# Designing a Minibinder for a Knr4/Smi1-like Domain

The target is a Knr4/Smi1-like domain-containing protein from Burkholderiaceae; the sequence used may be one domain of it.

Target sequence: MSAPSSDEILRVEAALGVRLPQEYLSLLGRMNGAFIQGKIFDIPGGNNAGVSQFVPFDKVLYEKSLVEQTGPTQFVPIAHASGGNYVCMSMKGNEFGSIYFFDHEIPGENAFAKVALNISQFLDMLRPFSVDDVRLDPNDVGEVWIAPDFLKKIKGE

Starting binder, the first baseline: KRPLPPPPGSTVRLRLRFDDGRTATISVAEDENGRFTEVASSGDAEKIAAVMDMLRNDPERFLRLVQ

Predicted complex (target, then binder):
Amino acid sequence: MSAPSSDEILRVEAALGVRLPQEYLSLLGRMNGAFIQGKIFDIPGGNNAGVSQFVPFDKVLYEKSLVEQTGPTQFVPIAHASGGNYVCMSMKGNEFGSIYFFDHEIPGENAFAKVALNISQFLDMLRPFSVDDVRLDPNDVGEVWIAPDFLKKIKGE
Amino acid sequence: KRPLPPPPGSTVRLRLRFDDGRTATISVAEDENGRFTEVASSGDAEKIAAVMDMLRNDPERFLRLVQ
Repeated sequence: MSAPSSDEILRVEAALGVRLPQEYLSLLGRMNGAFIQGKIFDIPGGNNAGVSQFVPFDKVLYEKSLVEQTGPTQFVPIAHASGGNYVCMSMKGNEFGSIYFFDHEIPGENAFAKVALNISQFLDMLRPFSVDDVRLDPNDVGEVWIAPDFLKKIKGE
Repeated sequence: KRPLPPPPGSTVRLRLRFDDGRTATISVAEDENGRFTEVASSGDAEKIAAVMDMLRNDPERFLRLVQ
């Protein structure tokens, strides 16, 4: 996608009530709505998240409205993450421009976990990932449910 | 293995726990074209992607994994 126009940036800044950091505007100039293949980053607590697409700037206010349903309003989603989640940028005071992972399945402010001090640090965290590098072992499987019709289909019964 | 309560329309739901403390919970449905879609997930993105890849490309191997 092309970079946002100056008018579009001004409209979004007016709606947010803040000036967007230059680092984010620079990212938009290069990667507005760009898809990201095979990249993951670590979250505090040990799990990781995939990142799939930088949020198109013309969707950022809409996607922010979805994030705000959990309560906190300082976060601007800047990328789609795996599982219907987001990478967000904080617009709050002394954390301005810091990067958070948003887990939509956790209620309230606990949904947000800080992952980086700024966009540059976040981008440096991204590492390549291939499913071929992941080992899955039957001992890793806890609870499972498989629809009976699907089980028959696979087994040819 | 004890079944999880599935979301409506799910074809598969599973939970994984790994030795390093990572976790994954995945619910999968078939779309109108018979393609598997991740309808809900939580936990480690690498593990989730690997399960989805196995289910989509080698469902018999998937069954061996979960049995």

Everything below is computed, not measured: the structures are modelled, and each verdict on binding is a prediction based on how a model scores the interface.

## The C-terminal tail and the first helix

Round 1 tests Q67->E, at the last residue of the binder. Predicted binding is about unchanged, so the baseline stays as it was. Q67 only grazes the target's L151 and K155. E67 forms a salt bridge with K155, as opposite charges would suggest, while the binder's V66 loses its contact with the target's V141. A new charge pair at the chain end may simply add little.

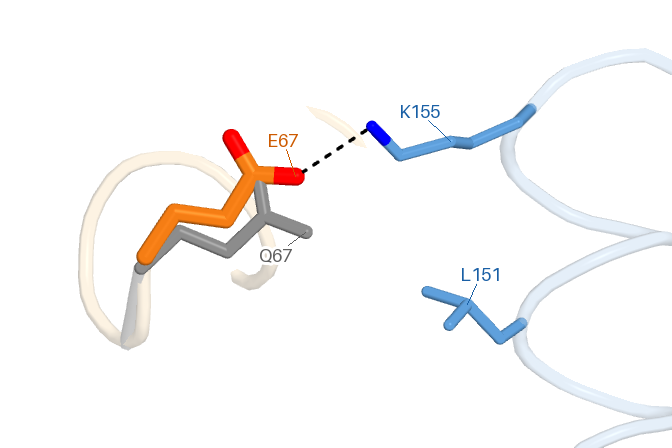
Close-up of Q67->E with target residues L151 and K155; the old side chain is gray, the new one orange and the target blue. In every panel, a dashed line is a polar contact in that particular model; a bond that most other predictions lack is treated as absent in the text.

Round 2 combines P3->Q, in the N-terminal loop, with A49->D, in the first helix. The pair is predicted to impair binding, and neither substitution is kept. Position 3 has no steady target contact before or after. Position 49 rests against the target's F129 in both versions, so the contact survives but its character changes: D49 sets a negative charge beside an aromatic ring, which is probably a poor match. Elsewhere, the binder's E38 gains a hydrogen bond to the backbone of the target's G83, and S42 gains contact with E105. The two substitutions were not separated, so neither can be blamed alone.

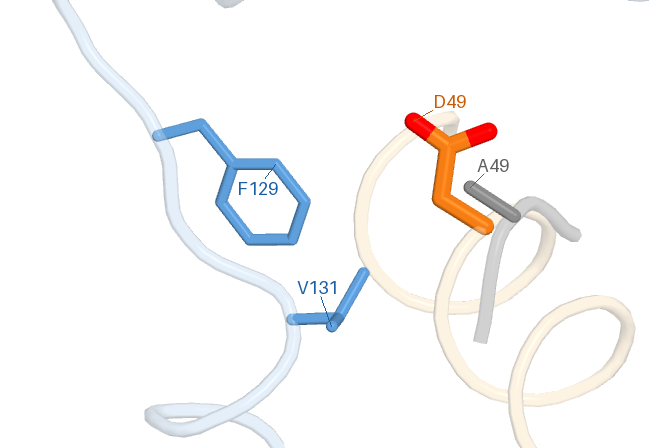
Close-up of A49->D with target residues F129 and V131.

Round 3 tests K47->R, also in the first helix. This is a better predicted binder, and R47 is carried forward in the new baseline. The contacts do not say why. Both K47 and R47 touch the target's V134 only marginally, and both carry a positive charge. The gain is best recorded as unexplained.

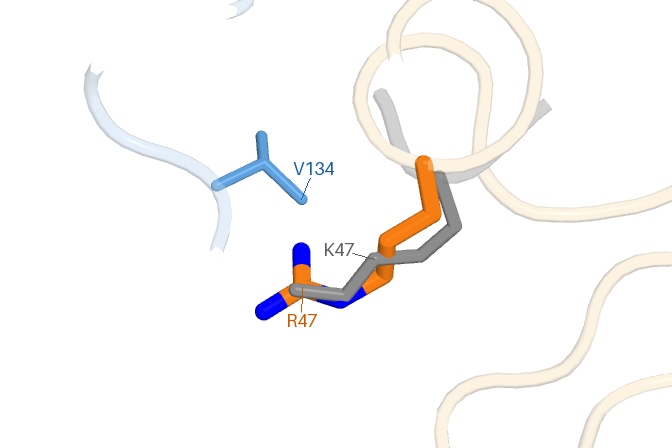
Close-up of K47->R with target residue V134.

Round 4 tests V51->I, one helical turn further along. It is a poorer predicted binder, and V51 stays. Both side chains pack against the target's L136, so the hydrophobic contact itself is not lost. Around it, though, the binder's P3 comes away from W145, and D44 gives up its hydrogen bond to the backbone of N48, while R47 gains contact with L136. One reading is that the slightly bulkier isoleucine disturbs its surroundings more than it helps them.

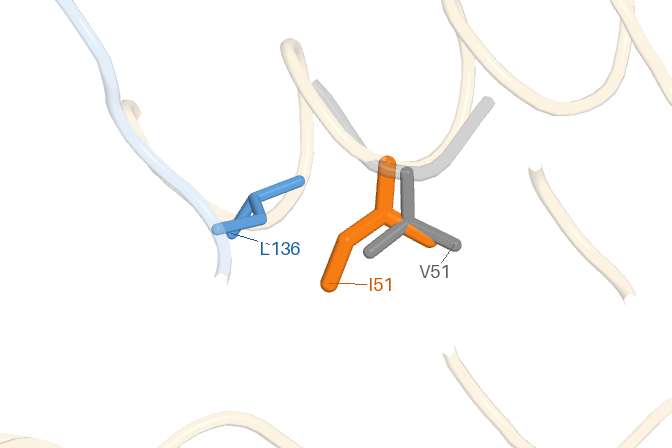
Close-up of V51->I with target residue L136.

## The second helix, the third strand and the first strand

Round 5 tests L63->I, in the second helix. The model sees about the same binding, and the baseline does not change. L63 packs on the target's L151, I154 and K155; I63 keeps the first two and loses K155. Both side chains are hydrophobic and similar in size, which may be why the exchange matters so little.

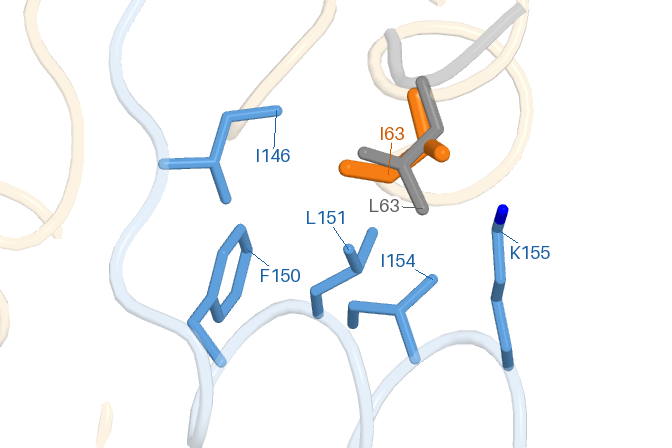
Close-up of L63->I with target residues I146, F150, L151, I154 and K155.

Round 6 combines F36->I, in the third strand, with E46->Q, in the first helix. Together they are predicted to impair binding, and both are dropped. At position 36, contact with the target's F150 remains, but an aromatic side chain has become an aliphatic one. At position 46, the change removes a charge: E46 makes a salt bridge with the target's R127, which the neutral Q46 cannot. Q46 still packs on I40 and F129 and bonds to N48, and it adds a hydrogen bond to the backbone of S130. Farther off, the binder's L63 loses L151 and V66 loses V141. The missing salt bridge is a plausible part of the cost, but the round does not isolate it.

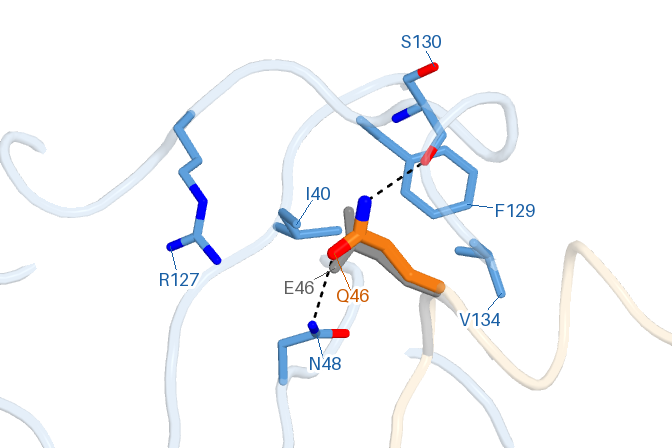
Close-up of E46->Q with target residues I40, N48, R127, F129, S130 and V134.

Round 7 tests F18->N, at the end of the first strand. The result is a poorer predicted binder, so F18 is retained. F18 packs on the target's L136 and D140, whereas N18 merely brushes D140. A small polar side chain probably cannot replace the hydrophobic surface that phenylalanine offers L136. Nearby, the binder's L16 also loses D140, and both T23 and D44 lose contacts with N47. New contacts from S42, A45 and R47 evidently do not make up the difference.

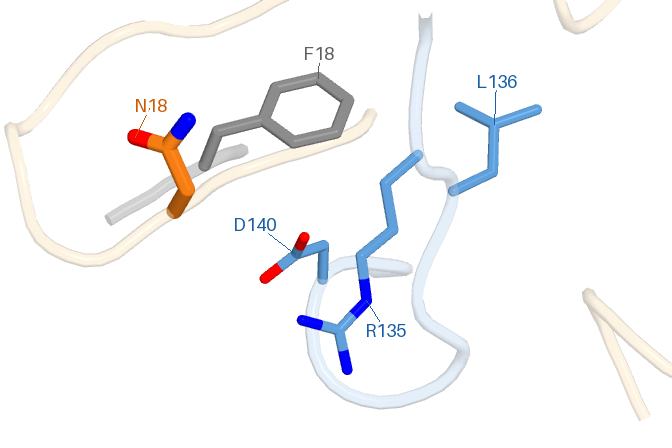
Close-up of F18->N with target residues R135, L136 and D140.

## The N-terminal arm and the edge strands

Round 8 tests K1->R, at the first residue. Predicted binding hardly moves, and K1 stays. K1 bonds to the backbone of the target's V141 and packs on G142. R1 keeps the bond to V141, adds one to the backbone of P138, and packs on V141 and V144. The positive charge is the same, and the extra contacts at this chain end seem to be worth little.

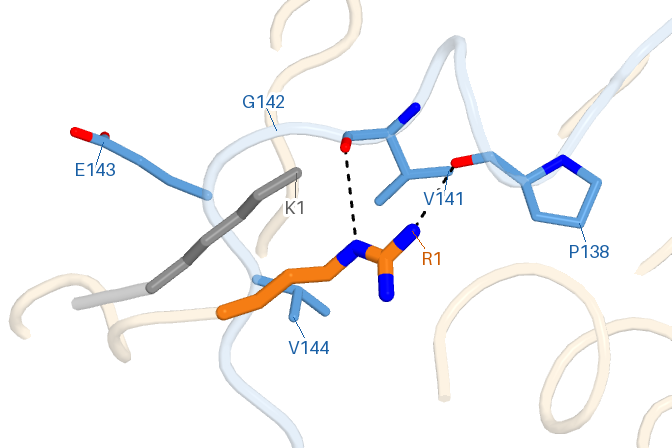
Close-up of K1->R with target residues P138, V141, G142, E143 and V144.

Round 9 combines R22->K, in the second strand, with V66->I, in the second helix. The double substitution is predicted to impair binding, and the baseline is kept. K22 reproduces what R22 does, a hydrogen bond to the backbone of the target's G46 and packing on G46 and N47, though it now lies close to R127, which has the same charge. I66 trades contact with V141 for contact with I146. The binder's D44 also loses its packing on N47 and its bond to the backbone of N48, which may contribute. Nothing here tells us which substitution is responsible.

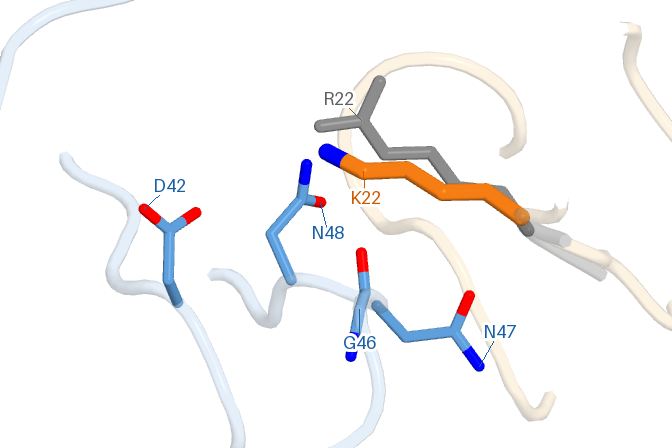
Close-up of R22->K with target residues D42, G46, N47 and N48.

Round 10 tests R2->D, in the N-terminal loop. The prediction is about level with the baseline, which remains in place. Even a full reversal of charge matters little here, presumably because the side chain has so little to act on: R2 just grazes the target's E143, and D2 has no steady contact. Elsewhere, S42 gains a hydrogen bond to E105 and P3 loses W145.

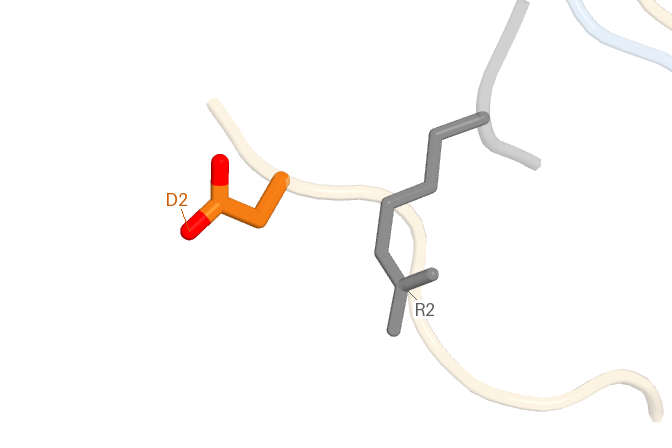
Close-up of R2->D, with the old binder laid onto the new pose; no target residue is close enough to be drawn.

Round 11 combines R13->E, in the first strand, with R22->K, in the second. The pair is predicted to improve binding, and both substitutions join R47 in the new baseline. The binder also shifts its position on the target. Before, the backbone of R13 pairs with that of the target's W145; now E13 pairs with A147 and packs on W145, while R15 takes over the pairing with W145. L14 gains I146. In exchange, T11 gives up its pairing with A147, and P3 and P6 leave W145. K22 keeps its bond to the backbone of G46. The new strand pairing may be the more favorable one, but the contacts cannot divide the credit. Round 9 is a useful caution: the same R22->K, with a different partner, was part of a poorer prediction.

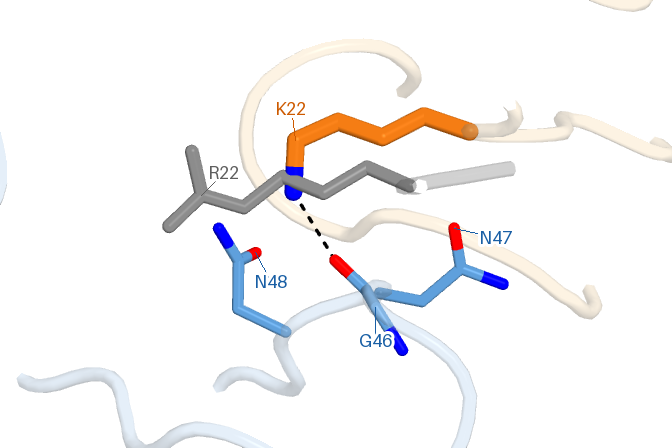
Close-up of R22->K with target residues G46, N47 and N48.

## The second strand and the helix faces

Round 12 combines E30->I, in the second strand, with M54->V, in the first helix. Predicted binding becomes far worse, and both are rejected. E30 forms a salt bridge with the target's K153; I30 still touches K153 but has no charge to offer it. V54 keeps the contact with L136 using a shorter side chain. The damage spreads: L14 loses I146, L16 loses V144, and S41 loses its backbone pairing with G83. Losing the charge pair probably hurts, but the share due to M54->V is unknown.

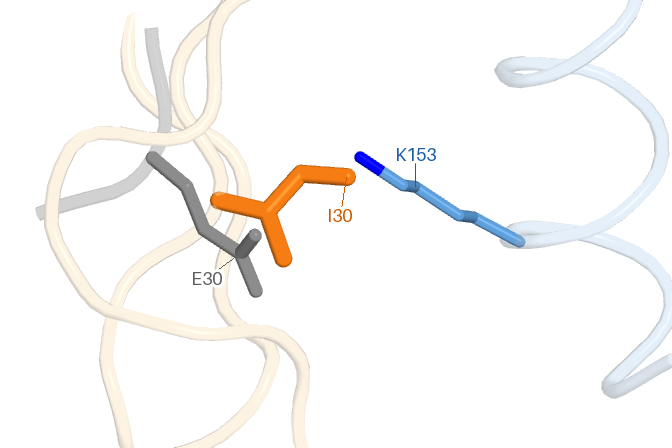
Close-up of E30->I with target residue K153.

Round 13 combines A45->W, at the start of the first helix, with L65->A, in the second. This is a poorer predicted binder, and neither change is kept. W45 holds on to the backbone bonds with the target's N48 and spreads over A49, G50, S82 and F129. A65, by contrast, retains only P138, losing L136 and V141. The binder's T23 also loses its hydrogen bonds to N47. A small alanine probably covers too little of the hydrophobic surface that leucine reaches, although the tryptophan's effect cannot be separated from it.

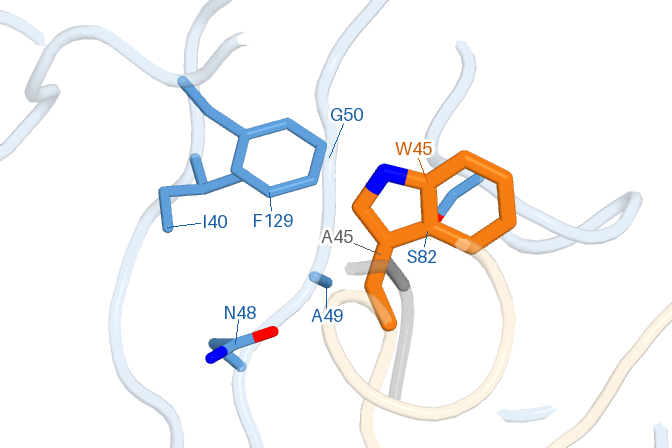
Close-up of A45->W with target residues I40, N48, A49, G50, S82 and F129.

Round 14 tests F62->Y, in the second helix. It is predicted to impair binding severely, and F62 stays. F62 packs on the target's I146 and I154; Y62 keeps only I146. The substitution stands alone, so the large loss belongs to it. A likely reason is that the added hydroxyl group is unwelcome among hydrophobic neighbors.

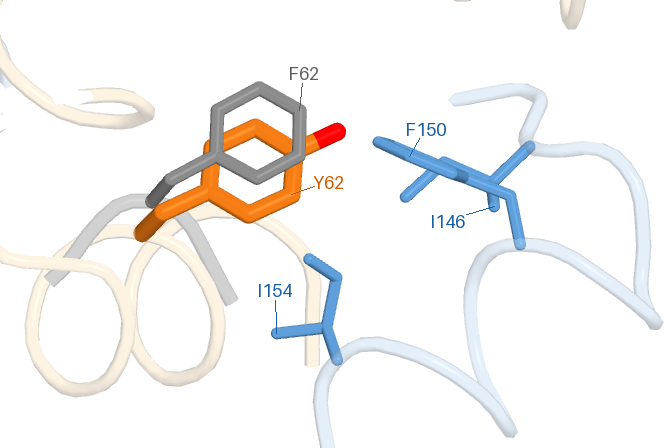
Close-up of F62->Y with target residues I146, F150 and I154.

Round 15 tests L65->W, on the same helix. Here too the outcome is a poorer predicted binder, and L65 remains. W65 keeps all of leucine's contacts, with L136, P138 and V141, and adds a hydrogen bond to the backbone of D137. Its neighbors pay: L16 loses V144, F18 loses L136, and R61 loses its bond to the backbone of L136. The larger ring system may crowd a site that leucine fits.

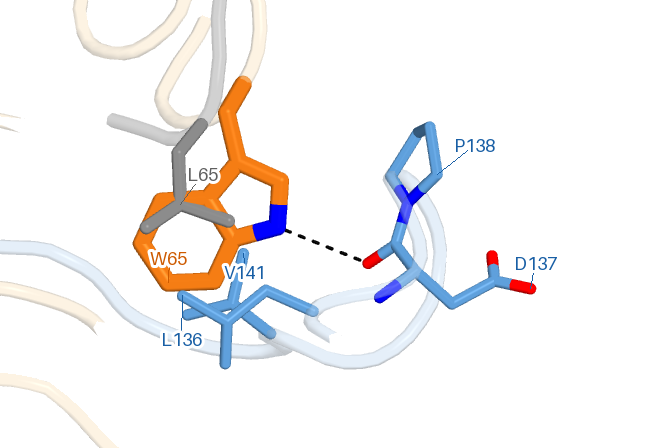
Close-up of L65->W with target residues L136, D137, P138 and V141.

Round 16 tests R61->K, one turn earlier in that helix. The model predicts better binding, and K61 enters the baseline alongside R47, E13 and K22. The contacts do not account for this. R61 bonds to the backbone of the target's L136, while K61 has no steady contact at all. E13 gains F150 but leaves W145, V12 loses F150, and L65 gains D137. The positive charge is preserved; beyond that, the cause is open.

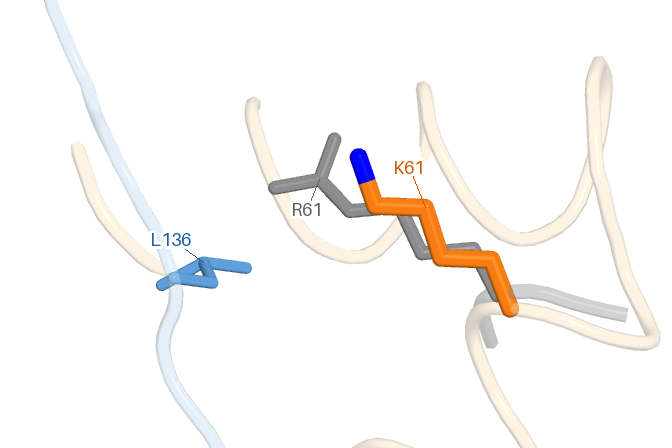
Close-up of R61->K with target residue L136.

## The strand edge and the first helix again

Round 17 combines T23->S, in the second strand, with A50->R, in the first helix. The pair is predicted to impair binding, and the baseline holds. T23 makes hydrogen bonds to the target's N47 through both backbone and side chain; S23 scarcely touches it. R50 actually gains contacts, packing on V131 as well as V134 and L136 and bonding to the backbone of V134. Even so, a long charged side chain is probably a poor exchange for alanine among these hydrophobic residues. The round does not show which change costs more.

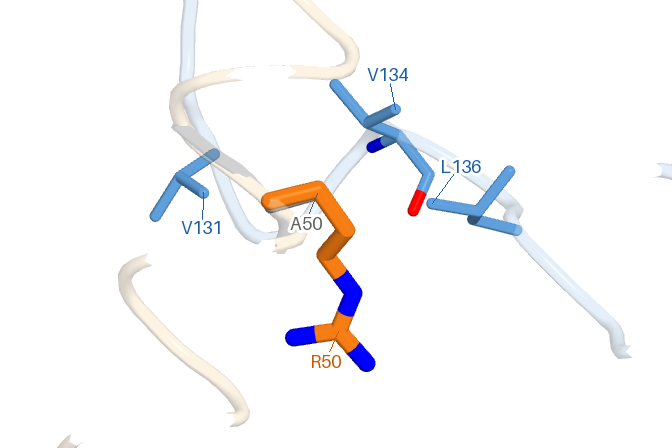
Close-up of A50->R with target residues V131, V134 and L136.

Round 18 combines R15->E, in the first strand, with L55->A, in the first helix. Predicted binding is far worse, and both are discarded. The binder shifts again: E13 returns to pairing with W145 and T11 to pairing with A147. That leaves E15 paired with G142 and E143, its negative charge close to that of E143. Meanwhile A55 loses leucine's contacts with F150 and I154. Charge repulsion and lost hydrophobic contact are both plausible causes, and they cannot be separated here.

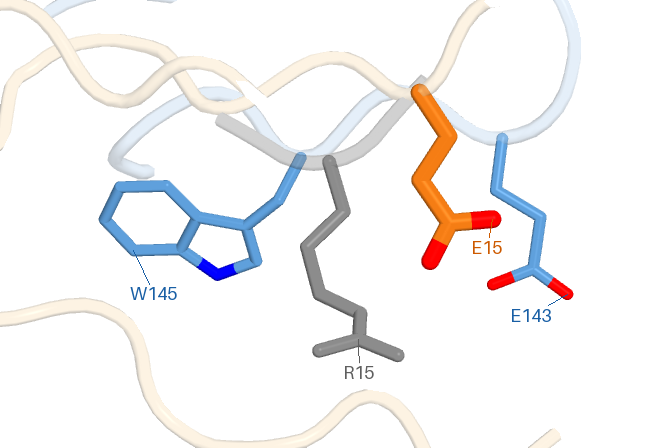
Close-up of R15->E with target residues E143 and W145.

## The finished complex

The best design overall is the one from round 16. It carries K47->R, R13->E, R22->K and R61->K, and is a far better predicted binder than the starting design.

Final binder sequence: KRPLPPPPGSTVELRLRFDDGKTATISVAEDENGRFTEVASSGDAERIAAVMDMLRNDPEKFLRLVQ

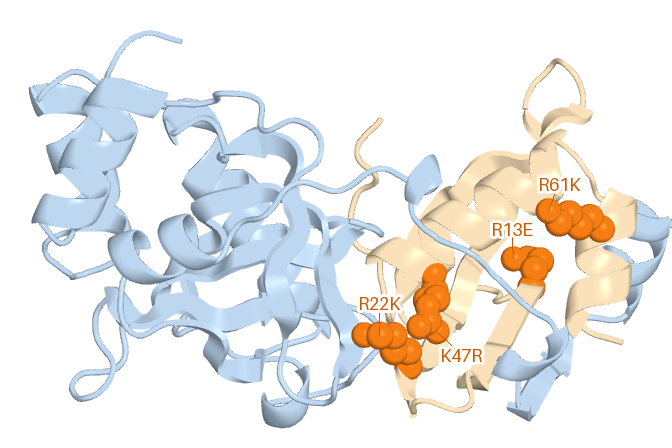
The whole final complex, with the target in pale blue, the binder in pale orange, and the side chains that differ from the start as orange spheres.

## What this target wants from a binder

The predictions favor a hydrophobic center. F18, F36, L55, F62, L63, L65 and V66 cover a surface built from the target's L136, V141, V144, I146, F150 and I154. F62 has the clearest support, since adding a single hydroxyl group there is costly by itself. Position 65 favors leucine: tryptophan alone is worse, and alanine is worse in company with another change. F18 should not become a small polar residue. L63 is more tolerant and accepts isoleucine.

Along the first helix, the predictions favor modest side chains facing the target. V51 is preferred to isoleucine, and the rounds that put a charge at A49 or A50 both score worse, though each included a second change.

At the strand edge, backbone pairing with W145 and A147 matters, and the favored design places R15 and E13 there. R17 then meets E143 with the opposite charge. A negative charge near E143 looks unwise, and so does removing the acids at positions 30 and 46, which can pair with K153 and R127, but all of that evidence comes from combined changes. T23, D44, A45 and E46 supply hydrogen bonds to N47 and N48 that are worth protecting.

The chain ends look forgiving: changes at positions 1, 2 and 67 barely move the prediction, though R2 does contact H80 in the final model, where it has not been retested. Finally, R47 and K61 are favored for reasons their contacts do not reveal, a reminder that a contact list is a guide to the prediction and not a full account of it.